Biochemist: The site on this PX domain-containing protein from Phytophthora infestans is mostly helical, with aromatic and aliphatic side chains lying among charged and polar ones. How does a binder displace water from such a mixed surface and gain by the exchange? Our candidate is a 73-residue minibinder.

The target sequence is: MSTLQPLQHLTPVPLEPTLSSKAAAPISFLETIDRIEINHTIVRHDVVYYAVDVFLLHHTSRIPTHNTPTANASRPDYQVLHRFSQFADLRYQAWIYAQRKHEDGHICKYCSKYMHFILYSLSQPSMYVKLVTSVERRKKVLKKFCNAFVDMARSSKMEPHSREAMCDSCQAIPHLVESFLRG

The starting binder is: DLLRFRLGRRVARLPDGRPVRARLLEFDGRRAVVVTVSDSLYTYHLPRDATAEQAEQAVDRAVRLVAEPEASR

Co-folded model of the target and the binder:
Amino acid sequence: MSTLQPLQHLTPVPLEPTLSSKAAAPISFLETIDRIEINHTIVRHDVVYYAVDVFLLHHTSRIPTHNTPTANASRPDYQVLHRFSQFADLRYQAWIYAQRKHEDGHICKYCSKYMHFILYSLSQPSMYVKLVTSVERRKKVLKKFCNAFVDMARSSKMEPHSREAMCDSCQAIPHLVESFLRG
Amino acid sequence: DLLRFRLGRRVARLPDGRPVRARLLEFDGRRAVVVTVSDSLYTYHLPRDATAEQAEQAVDRAVRLVAEPEASR
């Protein structure tokens, strides 16, 4: 399942602190994602499932069909179905891993970003959102939540070599997000 | 970017025996109460000027709120 990085480097990497090497494959996958959309739900056995549409960056059509712009613009590369509680589980598991490295009072920037979002963002799969808001509102919240989690999981833009700053515990978070988005 | 757990973990139990755990934490200059029950995570914010006594009372209140809503459902 960790074969998304088939390129096995032959170059030696002595003394390089690559603590994010266990997270390299899932982060590489997450970097291929352009955006997540959640526009539809499906009801099965009285349970609402949200259709998580994944759009990859290399979703470029080779067909020069300028007169049919909506056919490719609205088609995701693939789709994963999740019920609301599965989004809440992802949030909970990310919290567990992000808050574990704090015995000395310091927390890495990677974990700090997740904790700040989980503690303070309004766009989360909370019990309030599930119980009080409409399905249309929940789709918007869950879309923002997924995109934020992807952005945080691959946050190399925040720090060049930021993967080197990940603690052992938070290296699990990219795997959680990849697994969620693969179904 | 310091995370501090200001109070020890408070534990209560739902009628079905599941534990309810609450912790007061301080992060990014702000305090919050985090309550967990099974795989559910609830977060509650404190006023900036809350005293230590008010913070302790907020932890107790958060535990009661989580323990009570399941009976009302």

Structural biologist: Every structure and binding outcome we discuss is a computer prediction, not a measurement. At the start, the binder lays its strands across the target's helices, and its N-terminus meets a target loop.

Biochemist: Round one makes the changes F27D and V34S. What happens?

Structural biologist: The modelled interface deteriorates sharply. The binder's Phe27, on strand 3, rests against the target's Ser112, Met115, His116 and Leu119, while Val34, on strand 4, touches the target's Trp95. With both made polar, the binder has no reliable placement. Lost hydrophobic contact is the likely cause, though this round cannot divide the blame.

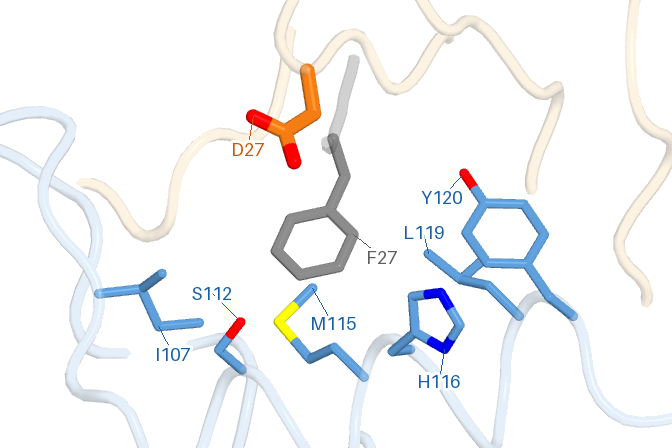
F27D is overlaid on the earlier pose, with the old side chain gray, the new one orange, and target residues including Met115, His116 and Leu119 blue. Each close-up shows one of several predicted models, with close polar atoms joined by dashes; the discussion ignores those that don't recur across predictions.

Biochemist: What about R30K?

Structural biologist: The modelled interface is essentially unchanged, so the starting design remains the running best. On strand 4, lysine leans on the target's Tyr120 as arginine does. Either long, flexible cation seems to suit that ring.

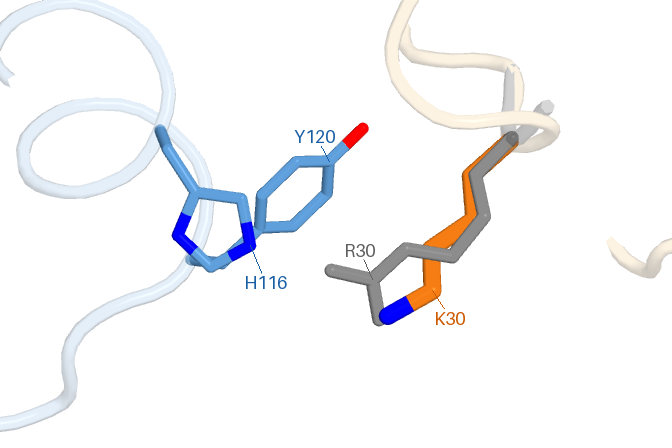
R30K is shown beside the target's His116 and Tyr120.

Biochemist: Round three combines L2I, D28L and S38P.

Structural biologist: Together they make the modelled interface deteriorate. All three sit in binder loops. Leu2 originally contacts the target's Gly105 and His106, while Asp28 and Ser38 only graze its His116 and Tyr92, respectively. The variant finds no dependable pose. Altered loop geometry could be responsible, but no single change can be blamed.

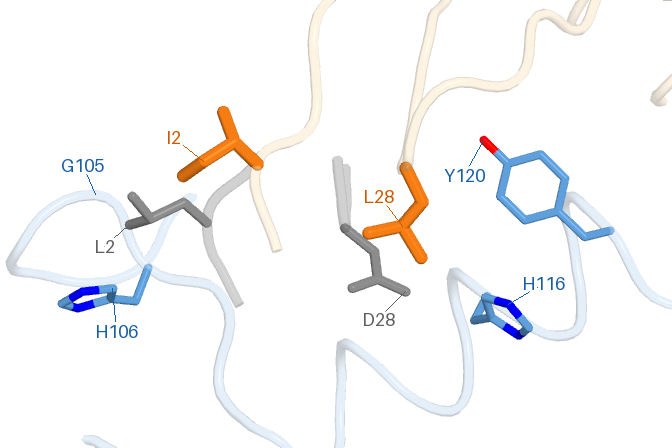
D28L and L2I appear with the target's Gly105, His106, His116 and Tyr120.

Biochemist: And D1L, at the binder's tip?

Structural biologist: The modelled interface deteriorates. Asp1 shares a backbone-to-backbone hydrogen bond with the target's Ile107, and with leucine the binder's placement becomes uncertain. Leucine has the same backbone groups, so that contact doesn't explain the result.

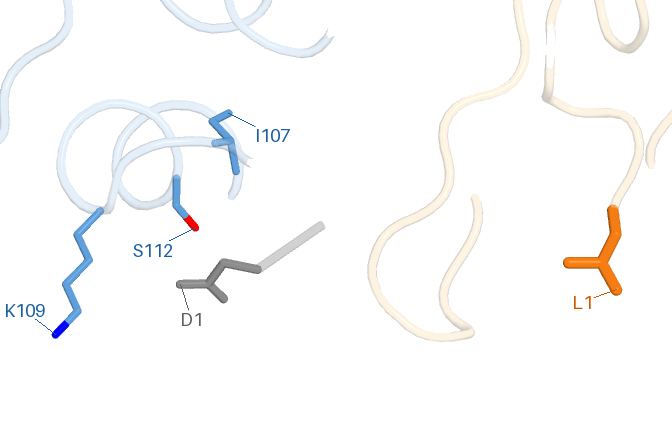
D1L is overlaid on the earlier pose near the target's Ile107, Lys109 and Ser112.

Biochemist: How does R30Y fare?

Structural biologist: It brings a large deterioration in the modelled interface. Where Arg30 lies against the target's Tyr120, tyrosine leaves no convincing arrangement of the complex. Since lysine is tolerated, I infer that this position needs positive charge, flexibility or both.

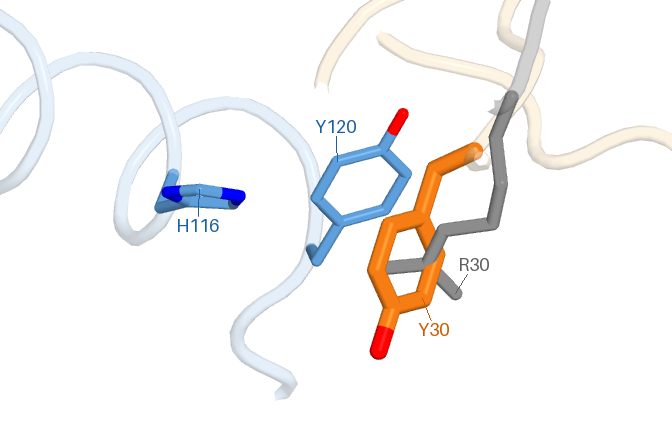
R30Y is shown with the target's His116 and Tyr120.

Biochemist: Round six takes F27D by itself.

Structural biologist: The modelled interface deteriorates severely, even with the binder's Val34 intact, and no trustworthy pose remains. Aspartate removes the ring covering the target's Met115 and Leu119 and offers a charge that is costly to bury, which probably explains why this change alone is so damaging.

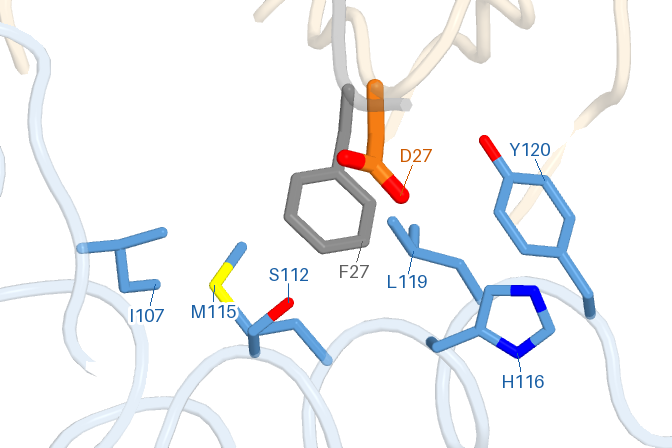
F27D is superimposed on the earlier pose among the target's Ile107, Ser112, Met115, His116, Leu119 and Tyr120.

Biochemist: What comes of D28K, S38D and P69L?

Structural biologist: The modelled interface improves, and all three enter the running best. Lys28 settles against the target's His116, which aspartate only brushes. Asp38, like serine, hardly reaches the target's Tyr92. In the binder's helix, Leu69 makes faint contact with the target's Met127 and Leu131, where proline has no steady partner. The binder's Arg73 also comes onto Met127. Any of these gains might contribute.

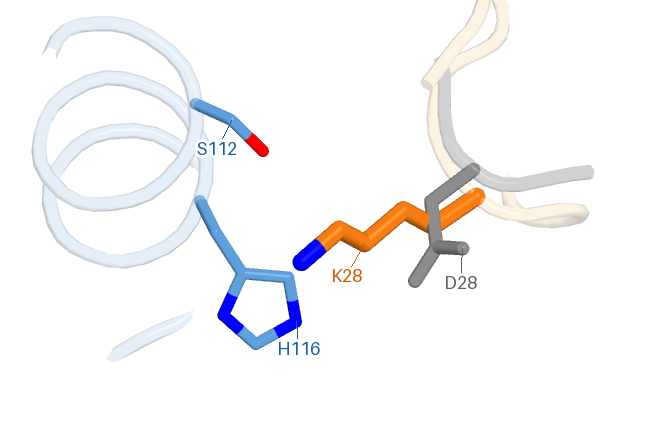
D28K is shown next to the target's Ser112 and His116.

Biochemist: Then R73F, at the C-terminus?

Structural biologist: That improves the modelled interface and is kept. Arg73 touches the target's Met127 but sits near its positively charged Lys130. Phenylalanine removes that pairing of like charges and covers both Met127 and Leu131. This apparently outweighs three losses: the binder's Arg23 salt bridge, Phe27 backbone hydrogen bond and Lys28 packing, with the target's Glu103, Tyr120 and His116, respectively.

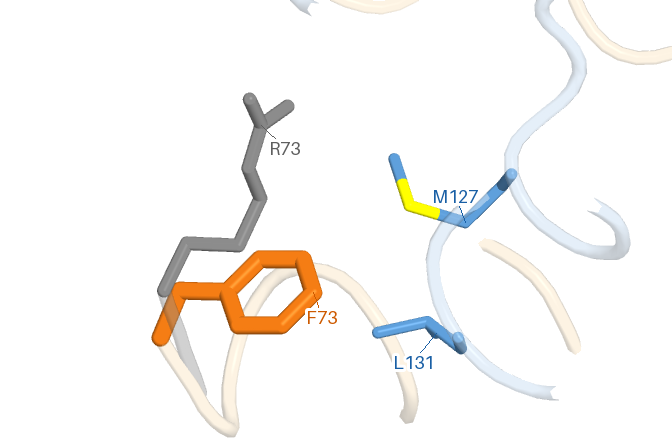
R73F appears beside the target's Met127 and Leu131.

Biochemist: Round nine is D39A.

Structural biologist: The modelled interface improves, so Ala39 joins the running best. In this binder loop, aspartate touches the target's Tyr92 but lies close to its Asp89. Alanine nestles against both, plausibly because the repulsion between carboxylates is gone. The binder's Asp1 also gains a backbone hydrogen bond to the target's His106.

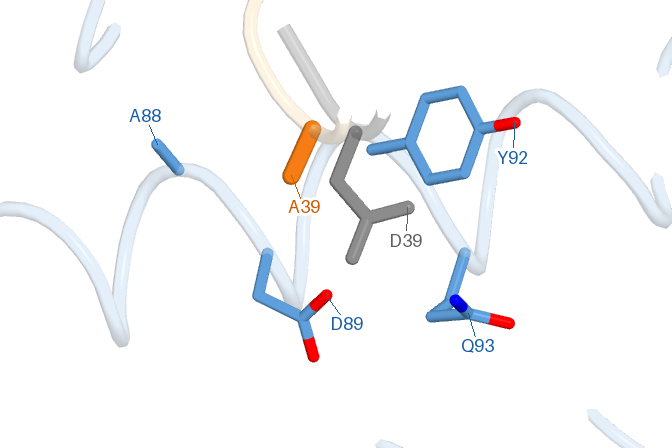
D39A is shown with the target's Ala88, Asp89, Tyr92 and Gln93.

Biochemist: What does L41V do?

Structural biologist: The modelled interface deteriorates, and leucine stays. From strand 5, Leu41 reaches the target's Arg91, Trp95 and Ile118. Valine keeps the packing and backbone hydrogen bond with Arg91 but trades Trp95 and Ile118 for Tyr92. The binder's Asp1 also loses its bond to the target's His106. Valine is hydrophobic too, but seems too short here.

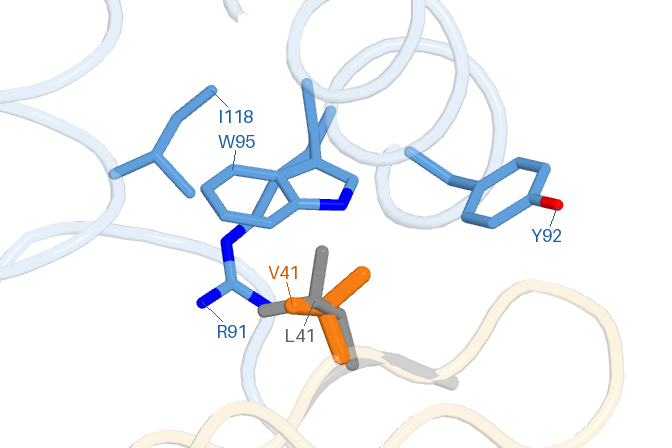
L41V is shown among the target's Arg91, Tyr92, Trp95 and Ile118.

Biochemist: And T36Y, on strand 4?

Structural biologist: Here the modelled interface deteriorates. Thr36 rests on the target's Tyr92. Tyrosine retains that contact and adds both packing and a hydrogen bond with the target's Trp95, so the contacts alone don't account for the outcome. Threonine stays.

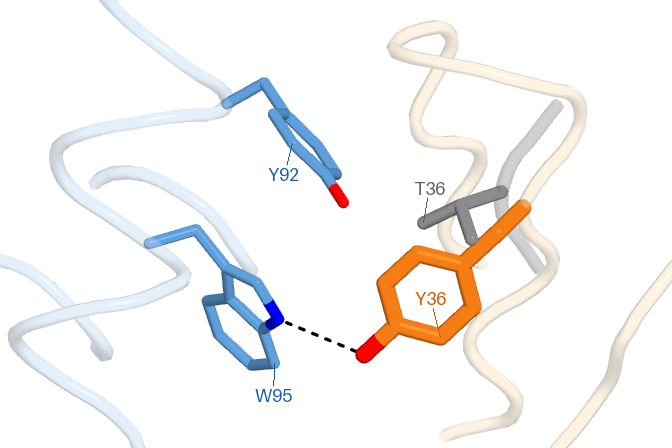
T36Y appears with the target's Tyr92 and Trp95.

Biochemist: Round twelve pairs V34L with L41E.

Structural biologist: The modelled interface deteriorates steeply. The binder's Val34 and Leu41 both contact the target's Trp95, and the variant cannot be placed with confidence. A carboxylate may be unwelcome beside that ring and Ile118, or the larger Leu34 may crowd the site. This round doesn't separate the two.

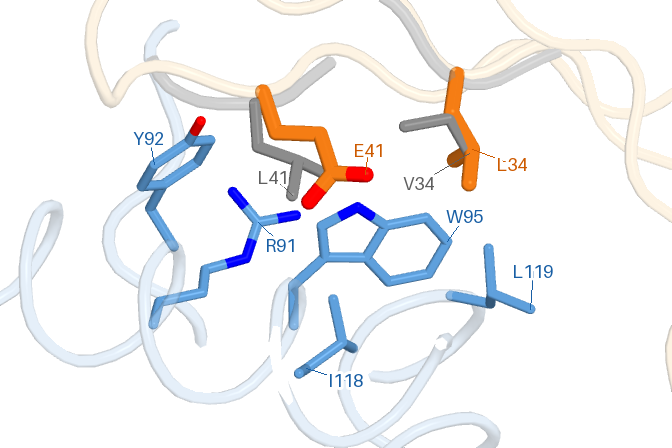
L41E and V34L are overlaid on the earlier pose with the target's Arg91, Tyr92, Trp95, Ile118 and Leu119.

Biochemist: How about L69I with F73L?

Structural biologist: The pair improves the modelled interface and is carried forward. Going into this round, the binder's Leu69 and Phe73 both lie against the target's Met127 and Leu131. Leu73 keeps those contacts, whereas Ile69 only skims them, and the binder's Asp1 loses its bond to the target's His106. The new shapes may fit more comfortably, but the contacts offer no clear reason.

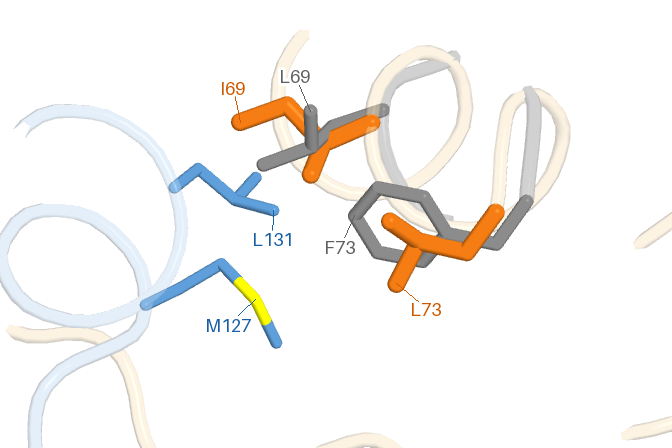
F73L and L69I are shown beside the target's Met127 and Leu131.

Biochemist: What follows from F27L and K28D?

Structural biologist: The modelled interface holds about level, and the running best keeps Phe27 and Lys28. Leu27 preserves contact with the target's Ile107, Met115, His116 and Leu119, losing Ser112. Asp28 hydrogen-bonds to the target's His116, which lysine by now only grazes. Leucine seems a workable nonpolar substitute, although the changes could offset each other.

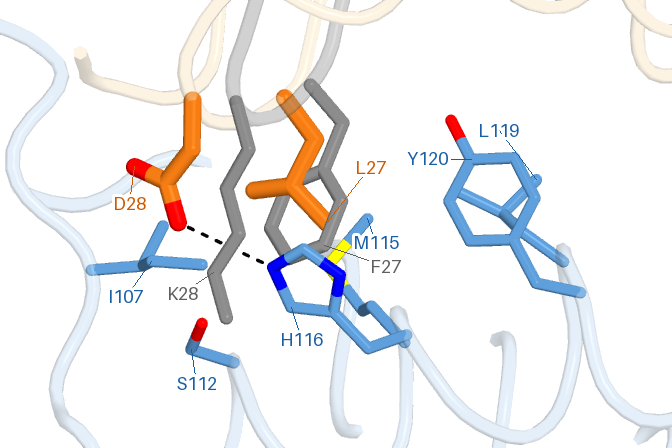
F27L and K28D appear with target residues including Ile107, Ser112, Met115, His116 and Leu119.

Biochemist: And F27Y with Y42S?

Structural biologist: The modelled interface deteriorates greatly. Tyr27 forms hydrogen bonds with the target's Ser112 but gives up Ile107 and His116. On strand 5, Ser42 scarcely reaches the target's Met127, which Tyr42 covers. The binder's Leu73 also leaves Met127, while Ile69 moves onto it. Either the added hydroxyl at 27 or the missing ring at 42 could be costly.

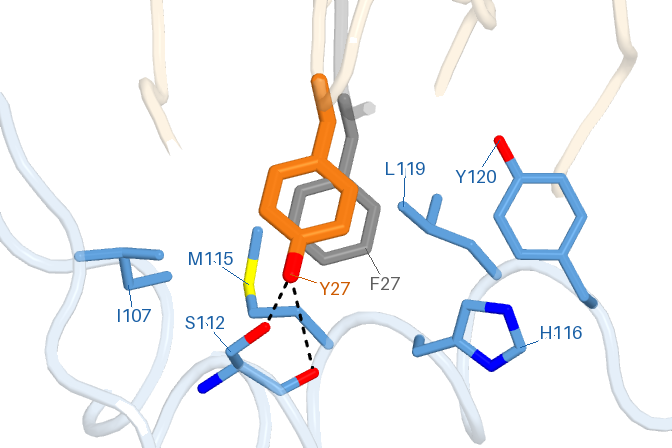
F27Y is shown among the target's Ile107, Ser112, Met115, His116, Leu119 and Tyr120.

Biochemist: Which design comes out best overall?

Structural biologist: The one from round thirteen, whose modelled interface is confidently predicted and greatly improved over the start. Its net changes are D28K, S38D, D39A, P69I and R73L.

Its sequence is: DLLRFRLGRRVARLPDGRPVRARLLEFKGRRAVVVTVDASLYTYHLPRDATAEQAEQAVDRAVRLVAEIEASL

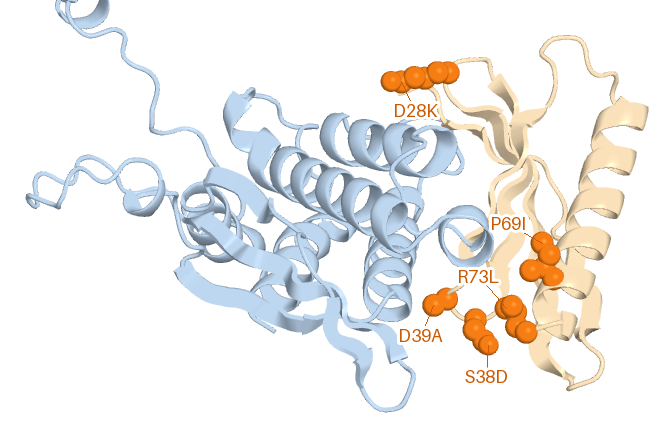
The whole final complex shows the target in pale blue and the binder in pale orange, with side chains that differ from the start as orange spheres.

Biochemist: So what does this target want from a binder?

Structural biologist: The predictions favor a large nonpolar side chain at binder position 27, over the target's Met115 and Leu119, and leucine's reach at 41, toward its Trp95 and Ile118. They favor keeping compact Val34 and Thr36 against the target's Trp95 and Tyr92, and arginine or lysine at 30 beside its Tyr120. At the edges, the favored design keeps Asp1 by the target's loop, puts small, neutral Ala39 beside its Asp89, and covers its Met127 with Tyr42 and a hydrophobic residue at 73. The evidence for Val34 and Tyr42 comes only from combined changes.

The predictions disfavor aspartate at 27, valine at 41, tyrosine at 30 or 36, and like charges facing the target's Asp89 or Lys130. Extra contacts alone do not guarantee a better modelled interface.